Student: How does a binder grip a surface where acidic side chains sit among greasy and aromatic ones? That is the problem at this site on a DUF2442 domain-containing protein.

The target: MTPRVKAILPTLPSSLTIDWADGRRSTANLTGWIATGGELLAPLRSAGIWETAKVTDYGASVEWEGDDLAIDSYHLYQIAEDQRDFDVDDLRKWQEDIGLSNNEAADFLGVTLRTWNNYRAGTPVSHAVKMLLRASQRDPLLLHAHFRPRRPGRPRHAA

The starting minibinder: EERKILSQYNIGNYLFRILEYRYNEEEDEYDVVLEVKVKKDGKKYKKEKKLKIKSKEELEKLIEEFRKSGGKEALKILLKER

Co-folded model of the target and the binder:
């Protein structure tokens, strides 16, 4: 499904507040998109051009004054979702969707179990961990390559 | 005639787009353009290929493959014209 934009408000730096047709509201900072868009997107660094943002094509795109200055609503939605905070509910859903134990989640993310448990209790995830979480949602090969199931337990040394 | 941006993706100096050029209601057929643009040292370069997409389902499939690949599938199609 292609998401549809109902309304936008351009703000600085290079950001949009977005009202989606389904009633949700998002914010997207498009600095990275502009920077990776080379010379073609360079005009969007001008605040005067940035402020010309408008919804086009019945909400399927956003365009600015100039040539080739547009973003489709699907791409915009994906950027906004990637930038959204990754909170405790997001972590719980991520863990449940994959079926990871707490130890397995900590191992995959490269953090200690204590750090993982702190995240589950509401400690904000680090920037690097957030990026890994988002990437793992979009690319299942990350889990294929790096998930290590915990082996069946060995008998503990009782003495 | 008006061209709609059905999807686009930007990375580096490259801009990849799927554009709808014309829809023929009687044939349920889309005239579609795959486009890549690059700007380097102040000059723009463009390559495009026109396609006739015979159904809305095929168009939706093209768009989905474009989105999954970040434009790489469109580039493969464009390069087959060498």
């Amino acid at each position: 499904m292609t998401p549809r934009v109902k309304a936008i408000l351009p703000t600085l730096p290079s950001s949009l507040t977005i009202d989606w047709a389904d009633g949700r509201r998002s914010t997207a900072n498009l600095t990275g998109w502009i920077a990776t868009g080379g010379e073609l997107l360079a005009p969007l660094r001008s605040a005067g051009i940035w402020e010309t943002a408008k919804v086009t094509d019945y909400g399927a795109s956003v365009e600015w004054e100039g040539d080739d200055l547009a973003i489709d609503s699907y791409h915009l939605y994906q950027i906004a979702e990637d930038q959204r905070d990754f909170d405790v509910d997001d972590l719980r859903k991520w863990q449940e969707d994959i079926g990871l134990s707490n130890n397995e989640a900590a191992d995959f993310l490269g953090v200690t179990l204590r750090t993982w448990n702190n995240y589950r209790a509401g400690t904000p995830v680090s920037h690097a961990v957030k990026m890994l979480l988002r990437a793992s949602q979009r690319d299942p090969l990350l889990l294929h390559a790096h998930f290590r199931p915990r082996r069946p337990g060995r008998p503990r040394h009782a003495a | 005639e008006e061209r709609k941006i059905l999807s686009q993706y930007n990375i580096g100096n490259y801009l990849f787009r799927i554009l709808e050029y014309r829809y023929n209601e009687e044939e349920d057929e889309y005239d579609v353009v795959l486009e890549v643009k690059v700007k380097k040292d102040g000059k723009k370069y463009k390559k495009e290929k026109k396609l006739k997409i015979k159904s809305k389902e095929e168009l939706e499939k093209l768009i989905e493959e474009f989105r999954k690949s970040g434009g790489k599938e469109a580039l493969k199609i464009l390069l087959k014209e060498r």

Tutor: Carboxylates need polar partners or water, while hydrophobic groups favor burial. Every structure and binding effect here is computed, not measured in a laboratory. Each round edits the best design so far and is compared with it; only improvements carry forward.

Student: What would you expect from editing binder Arg17 to Lys, Glu26 to Asp and Lys39 to Leu?

Tutor: Weaker predicted binding. Arg17 forms a salt bridge with target Asp68, Lys39 rests against target Glu39 and Leu40, and Glu26 has no stable partner. The variant cannot be placed confidently, so its contacts are unknown.

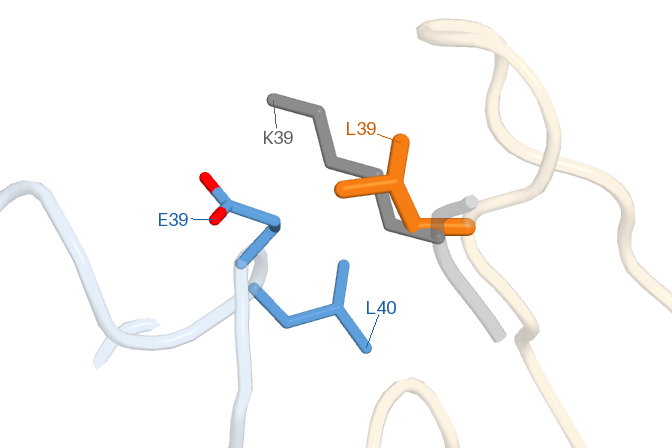
Lys39 to Leu beside target Glu39 and Leu40, with the old side chain gray, the new orange and target residues blue. Throughout, dashed lines are the polar contacts of just the one model drawn; the text counts only contacts that most of the models share.

Student: What happens with Gln8 to Phe, Asn10 to Val and Gly42 to Ser?

Tutor: Predicted binding drops sharply. Gln8 hydrogen-bonds to target Ala70 and Asp72, and Asn10 to target Trp33, while Gly42 only grazes target Glu39. No reliable pose emerges, but removing two polar amides plausibly costs hydrogen bonds.

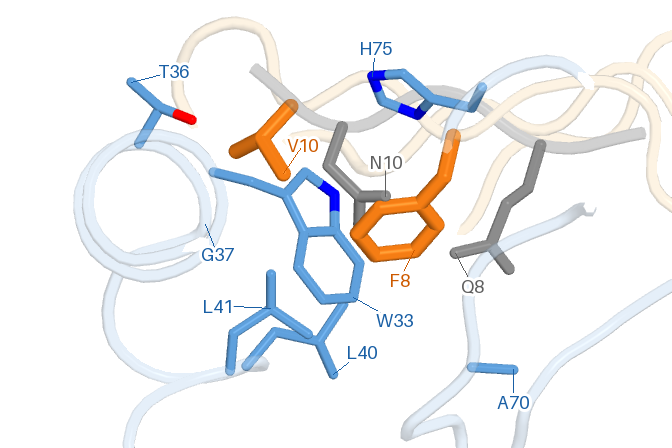
Gln8 to Phe and Asn10 to Val, with target Trp33, Leu41 and Ala70.

Student: Are Tyr23 to Lys and Lys54 to Asn likely to hurt?

Tutor: No, they are predicted to help, and both stay. Neither position holds the target before or after, so the effect seems indirect. Binder Ser7 gains a hydrogen bond to target Asp72, and binder Gln8 swaps target Ala70 for Ser61 and pairs backbones with Asp72. Bonds to target Trp33 and Thr36 disappear.

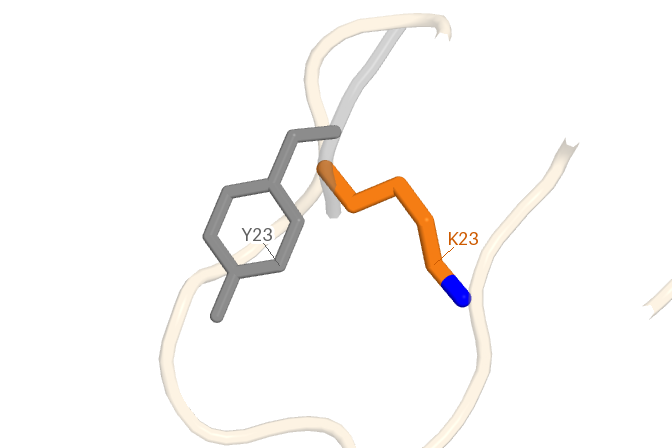
Tyr23 to Lys, with no target residue close enough to draw.

Student: Do Leu15 to Ile, Lys37 to Phe and Lys39 to Leu compromise binding?

Tutor: Yes, severely, in the prediction. Leu15 and Lys37 lie against target Asp68, with Lys37 forming a salt bridge. Hydrophobic replacements for two lysines probably suit this acidic patch poorly, though the new pose is too uncertain to tell.

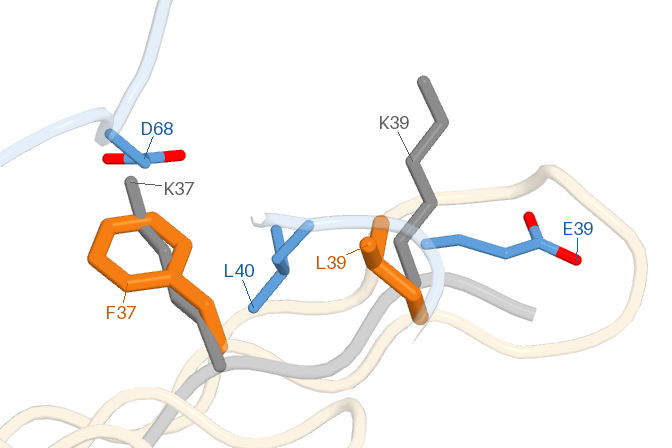
Lys39 to Leu and Lys37 to Phe, overlaid on the earlier pose, with target Glu39, Leu40 and Asp68.

Student: Are Leu15 to Gln, Lys37 to Ile and Arg67 to Ala worth pursuing?

Tutor: No, modelled binding is far worse, with no dependable pose. Isoleucine cannot bridge to target Asp68, and alanine lacks the reach of Arg67, which touches target Thr2 and Tyr74. Any of the three edits could be responsible.

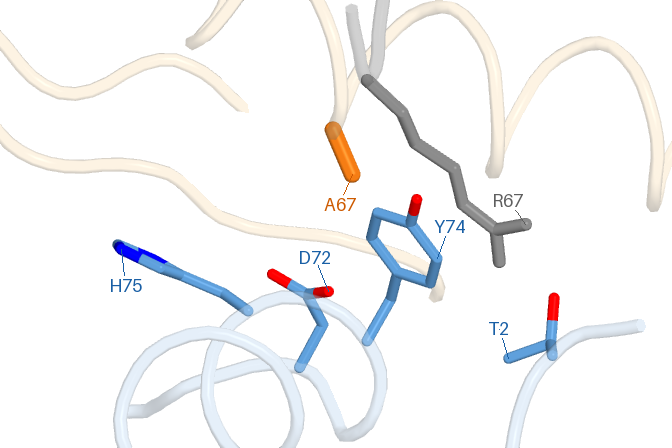
Arg67 to Ala, with target Thr2, Asp72, Tyr74 and His75.

Student: Should I expect a boost from Ile5 to Leu, Phe16 to Tyr and Gly70 to Asn?

Tutor: Yes, a boost is predicted, and all three stay. Asn70 adds a hydrogen bond to target His75 that glycine lacks. Position 5 still only brushes the target, and position 16 has no steady partner. Binder Gln8 trades its bond to target Ser61 for the Asp68 backbone. Asn70 is a plausible contributor, but its effect isn't isolated.

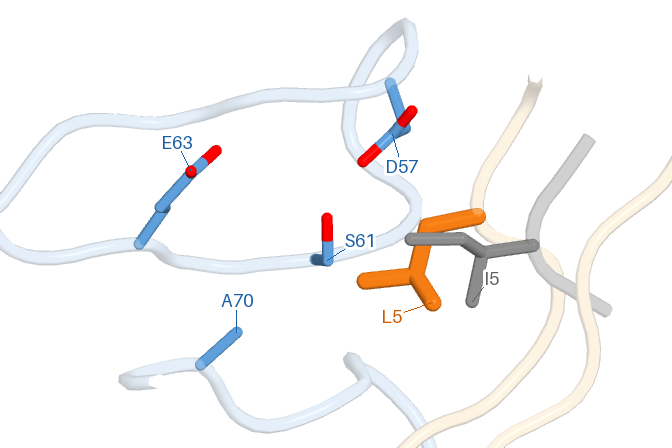
Ile5 to Leu, with target Asp57, Ser61, Glu63 and Ala70.

Student: What would you expect Lys47 to Gly to do, if anything?

Tutor: It is predicted to weaken binding. Neither residue engages the target, yet binder Gln8 loses its bonds to the backbones of target Asp68 and Asp72. Flexible glycine in the fourth strand may loosen the binder's sheet.

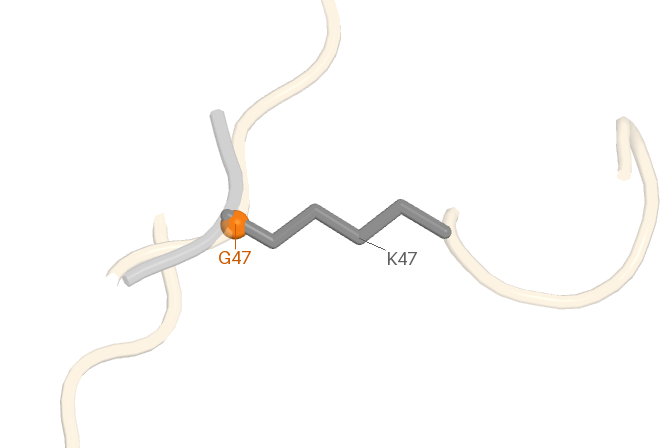
Lys47 to Gly, with no target residue within drawing range.

Student: What happens to binding with Asn13 to Met?

Tutor: It falls steeply in the model. Both loop residues only skim target Thr36 and Leu40, but binder Gln8 loses those same backbone bonds and binder Tyr9 leaves target Trp33. A hydrophobic side chain here may shift how the first strand sits.

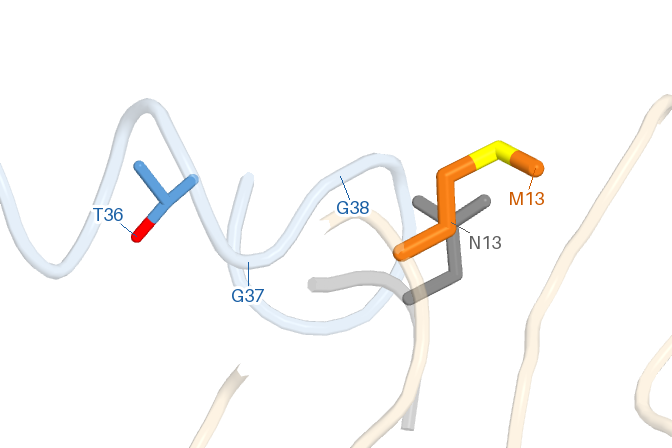
Asn13 to Met, with target Thr36, Gly37 and Gly38.

Student: Is Lys40 to Glu likely to hurt the interaction?

Tutor: No, predicted binding stays about the same, so Lys40 remains. Either residue hardly reaches target Glu39, which may be why reversing the charge matters so little.

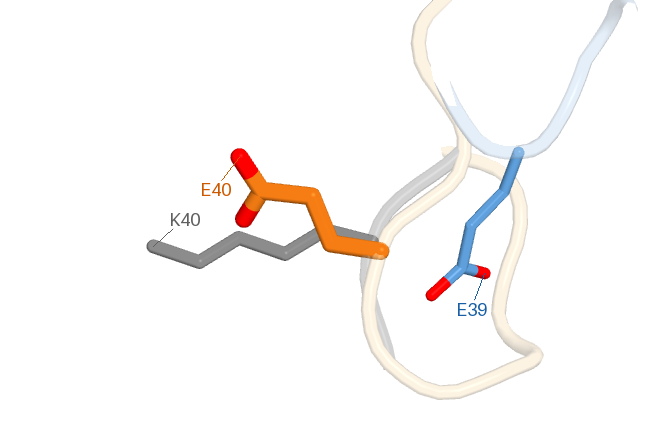
Lys40 to Glu, with target Glu39.

Student: Do Gln8 to Thr and Lys39 to Tyr compromise binding?

Tutor: Yes, the predicted loss is large. Tyr39 still lies against target Glu39 and Leu40. Thr8 bonds through its backbone to target Asp72 and His75 but loses Asp68 and Ala70, perhaps because it is shorter. Binder Tyr9 also leaves target Trp33 and Ile71.

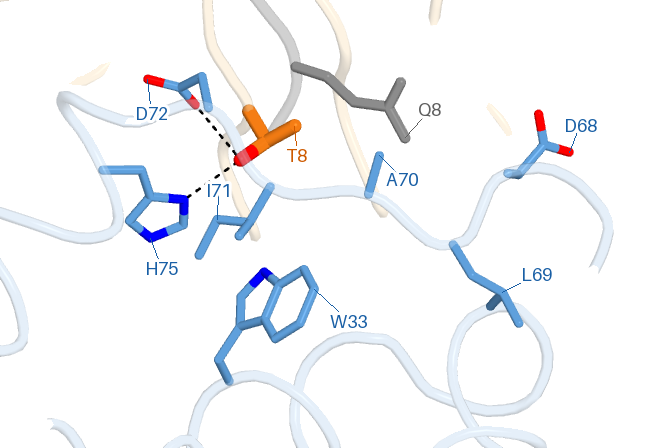
Gln8 to Thr, with target Asp68, Ala70, Asp72 and His75.

Student: Are Leu5 to Phe, Gln8 to Met and Lys39 to His worth pursuing?

Tutor: No, computed binding is much worse. Met8 keeps target Ala70 and Asp72 but has no amide for the Asp68 backbone. His39 loses target Glu39, Phe5 makes no lasting contact, and binder Lys44 loses its bridge to target Asp68. These polar losses may add up.

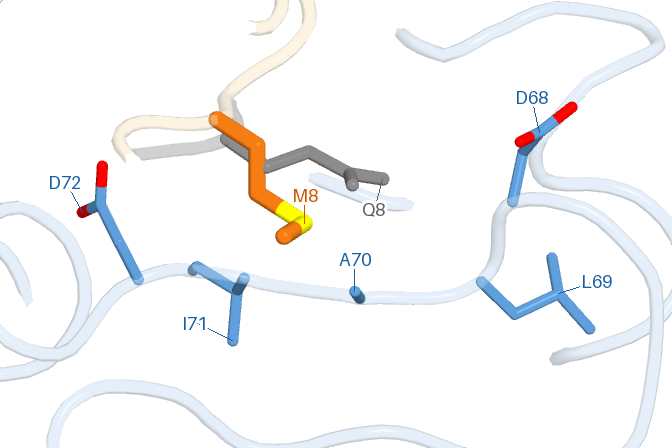
Gln8 to Met, with target Asp68 through Asp72.

Student: Should Gln8 to Ile, Tyr14 to Phe and Leu51 to Ile boost binding?

Tutor: No, expect a steep decline. Ile8 nestles against target Ala70 and Ile71 but loses the Asp68 bond and backbone pairing with Asp72. Binder Tyr9 leaves target Trp33 and Ile71, while positions 14 and 51 make little or no contact either way. Greasy packing seems a poor substitute for glutamine's bonds.

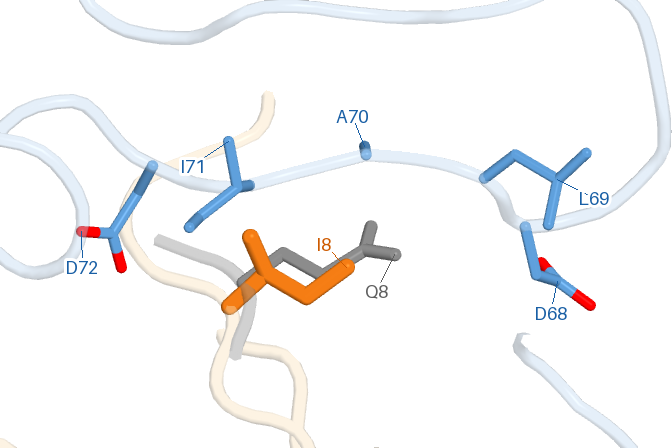
Gln8 to Ile, with target Asp68 through Asp72.

Student: What would you expect from Leu5 to Ala, Val38 to Gln and Lys44 to Gln?

Tutor: Much weaker predicted binding. Neutral Gln44 gives up lysine's salt bridges to target Asp67 and Asp68, a likely cost. Ala5 and Gln38 lose only faint contacts, but binder Gln8 and Tyr9 are disturbed too, so the blame may be shared.

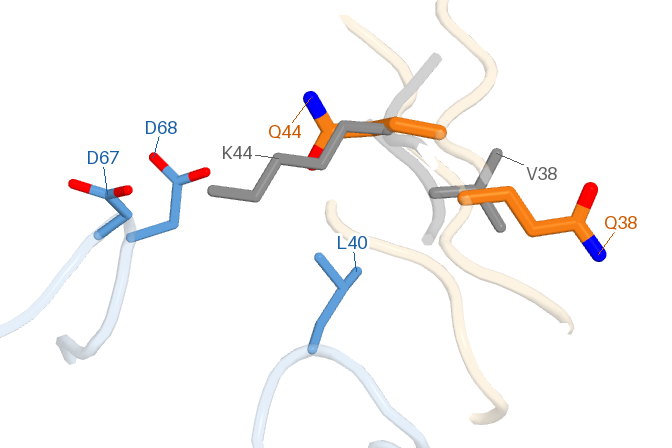
Lys44 to Gln and Val38 to Gln, with target Leu40, Asp67 and Asp68.

Student: What happens with Asn13 to Glu?

Tutor: Predicted binding goes up, and the edit is kept. Like asparagine, Glu13 only brushes target Thr36, Gly37, Gly38 and Leu40, so contacts don't explain the gain. Given methionine's result, this loop position may prefer polar side chains.

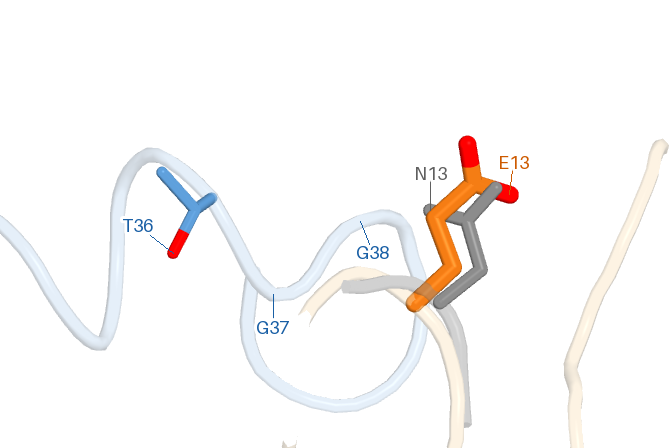
Asn13 to Glu, with target Thr36, Gly37 and Gly38.

Student: Are Leu5 to Val and Glu20 to Val likely to hurt?

Tutor: Yes, they are predicted to. The shorter Val5 still grazes target Asp57 but no longer Ser61, Glu63 or Ala70, and position 20 has no steady partner either way. Hydrogen bonds appear elsewhere, so the cause is unclear.

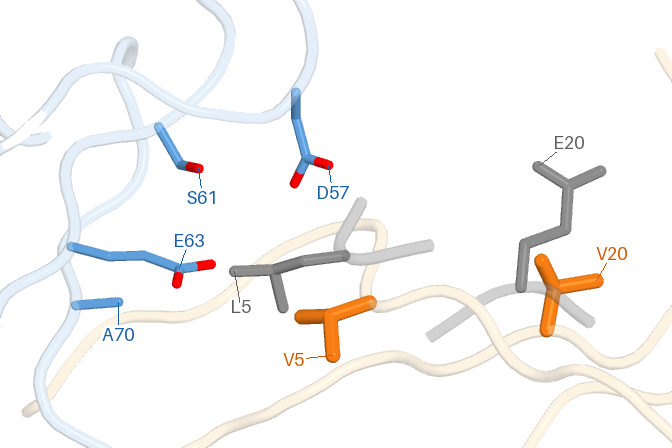
Leu5 to Val and Glu20 to Val, with target Asp57, Ser61, Glu63 and Ala70.

Student: Do Ser7 to Ala, Arg17 to Lys and Lys44 to Ser compromise binding?

Tutor: Yes, modelled binding is weaker. Lys17 preserves the bridge to target Asp68, but Ala7 loses target Asp72, Ser44 loses both salt bridges, and binder Gln8 sheds hydrogen bonds. New contacts, including binder Arg67 bridging to target Asp72, apparently don't compensate.

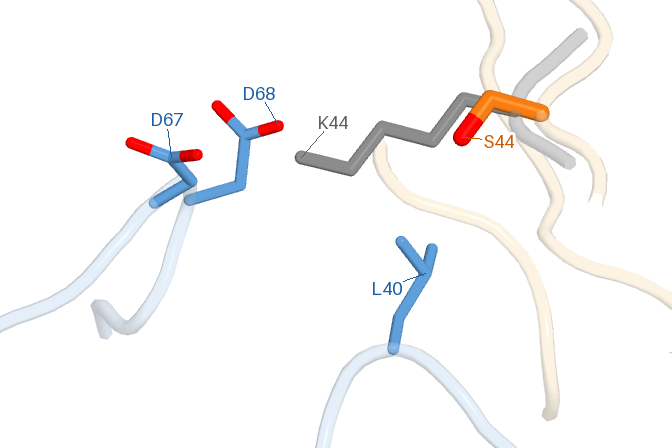
Lys44 to Ser, with target Leu40, Asp67 and Asp68.

Student: Which design comes out best overall?

Tutor: The one carrying Ile5 to Leu, Asn13 to Glu, Phe16 to Tyr, Tyr23 to Lys, Lys54 to Asn and Gly70 to Asn. It is predicted to bind far better than the start, with a confidently modelled interface.

Its sequence: EERKLLSQYNIGEYLYRILEYRKNEEEDEYDVVLEVKVKKDGKKYKKEKKLKINSKEELEKLIEEFRKSNGKEALKILLKER

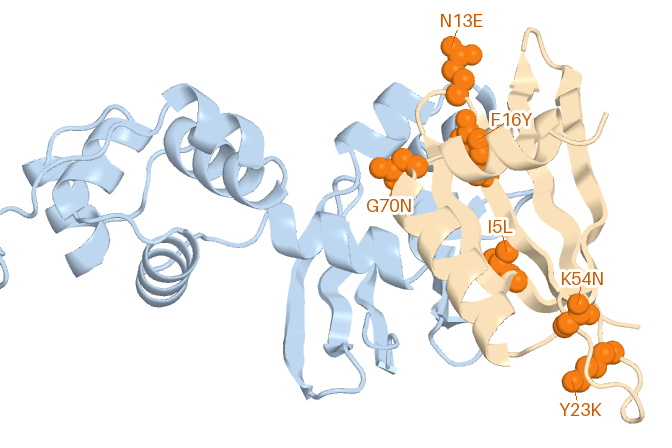
The final complex, with the target pale blue, the binder pale orange and side chains that differ from the start as orange spheres.

Student: So what does this target want from a binder?

Tutor: The predictions favor a first strand mixing hydrogen bonds with aromatic packing. Ser7 bonds to target Asp72, Gln8 to the backbones of target Asp68 and Asp72, and Asn10 to target Trp33, while Tyr9 covers target Trp33, Ile71, His75 and Ile79. They also favor positive charges at binder positions 17, 37 and 44, facing the target's Asp67 and Asp68 patch. Binder Lys39 lies along target Glu39 and Leu40, and binder Arg67 and Asn70 meet target His75.

They argue against methionine at binder position 13, where glutamate does best of those tried, and against glycine at 47. They also disfavor replacing Gln8 or removing the interface lysines, although those edits always come bundled with others.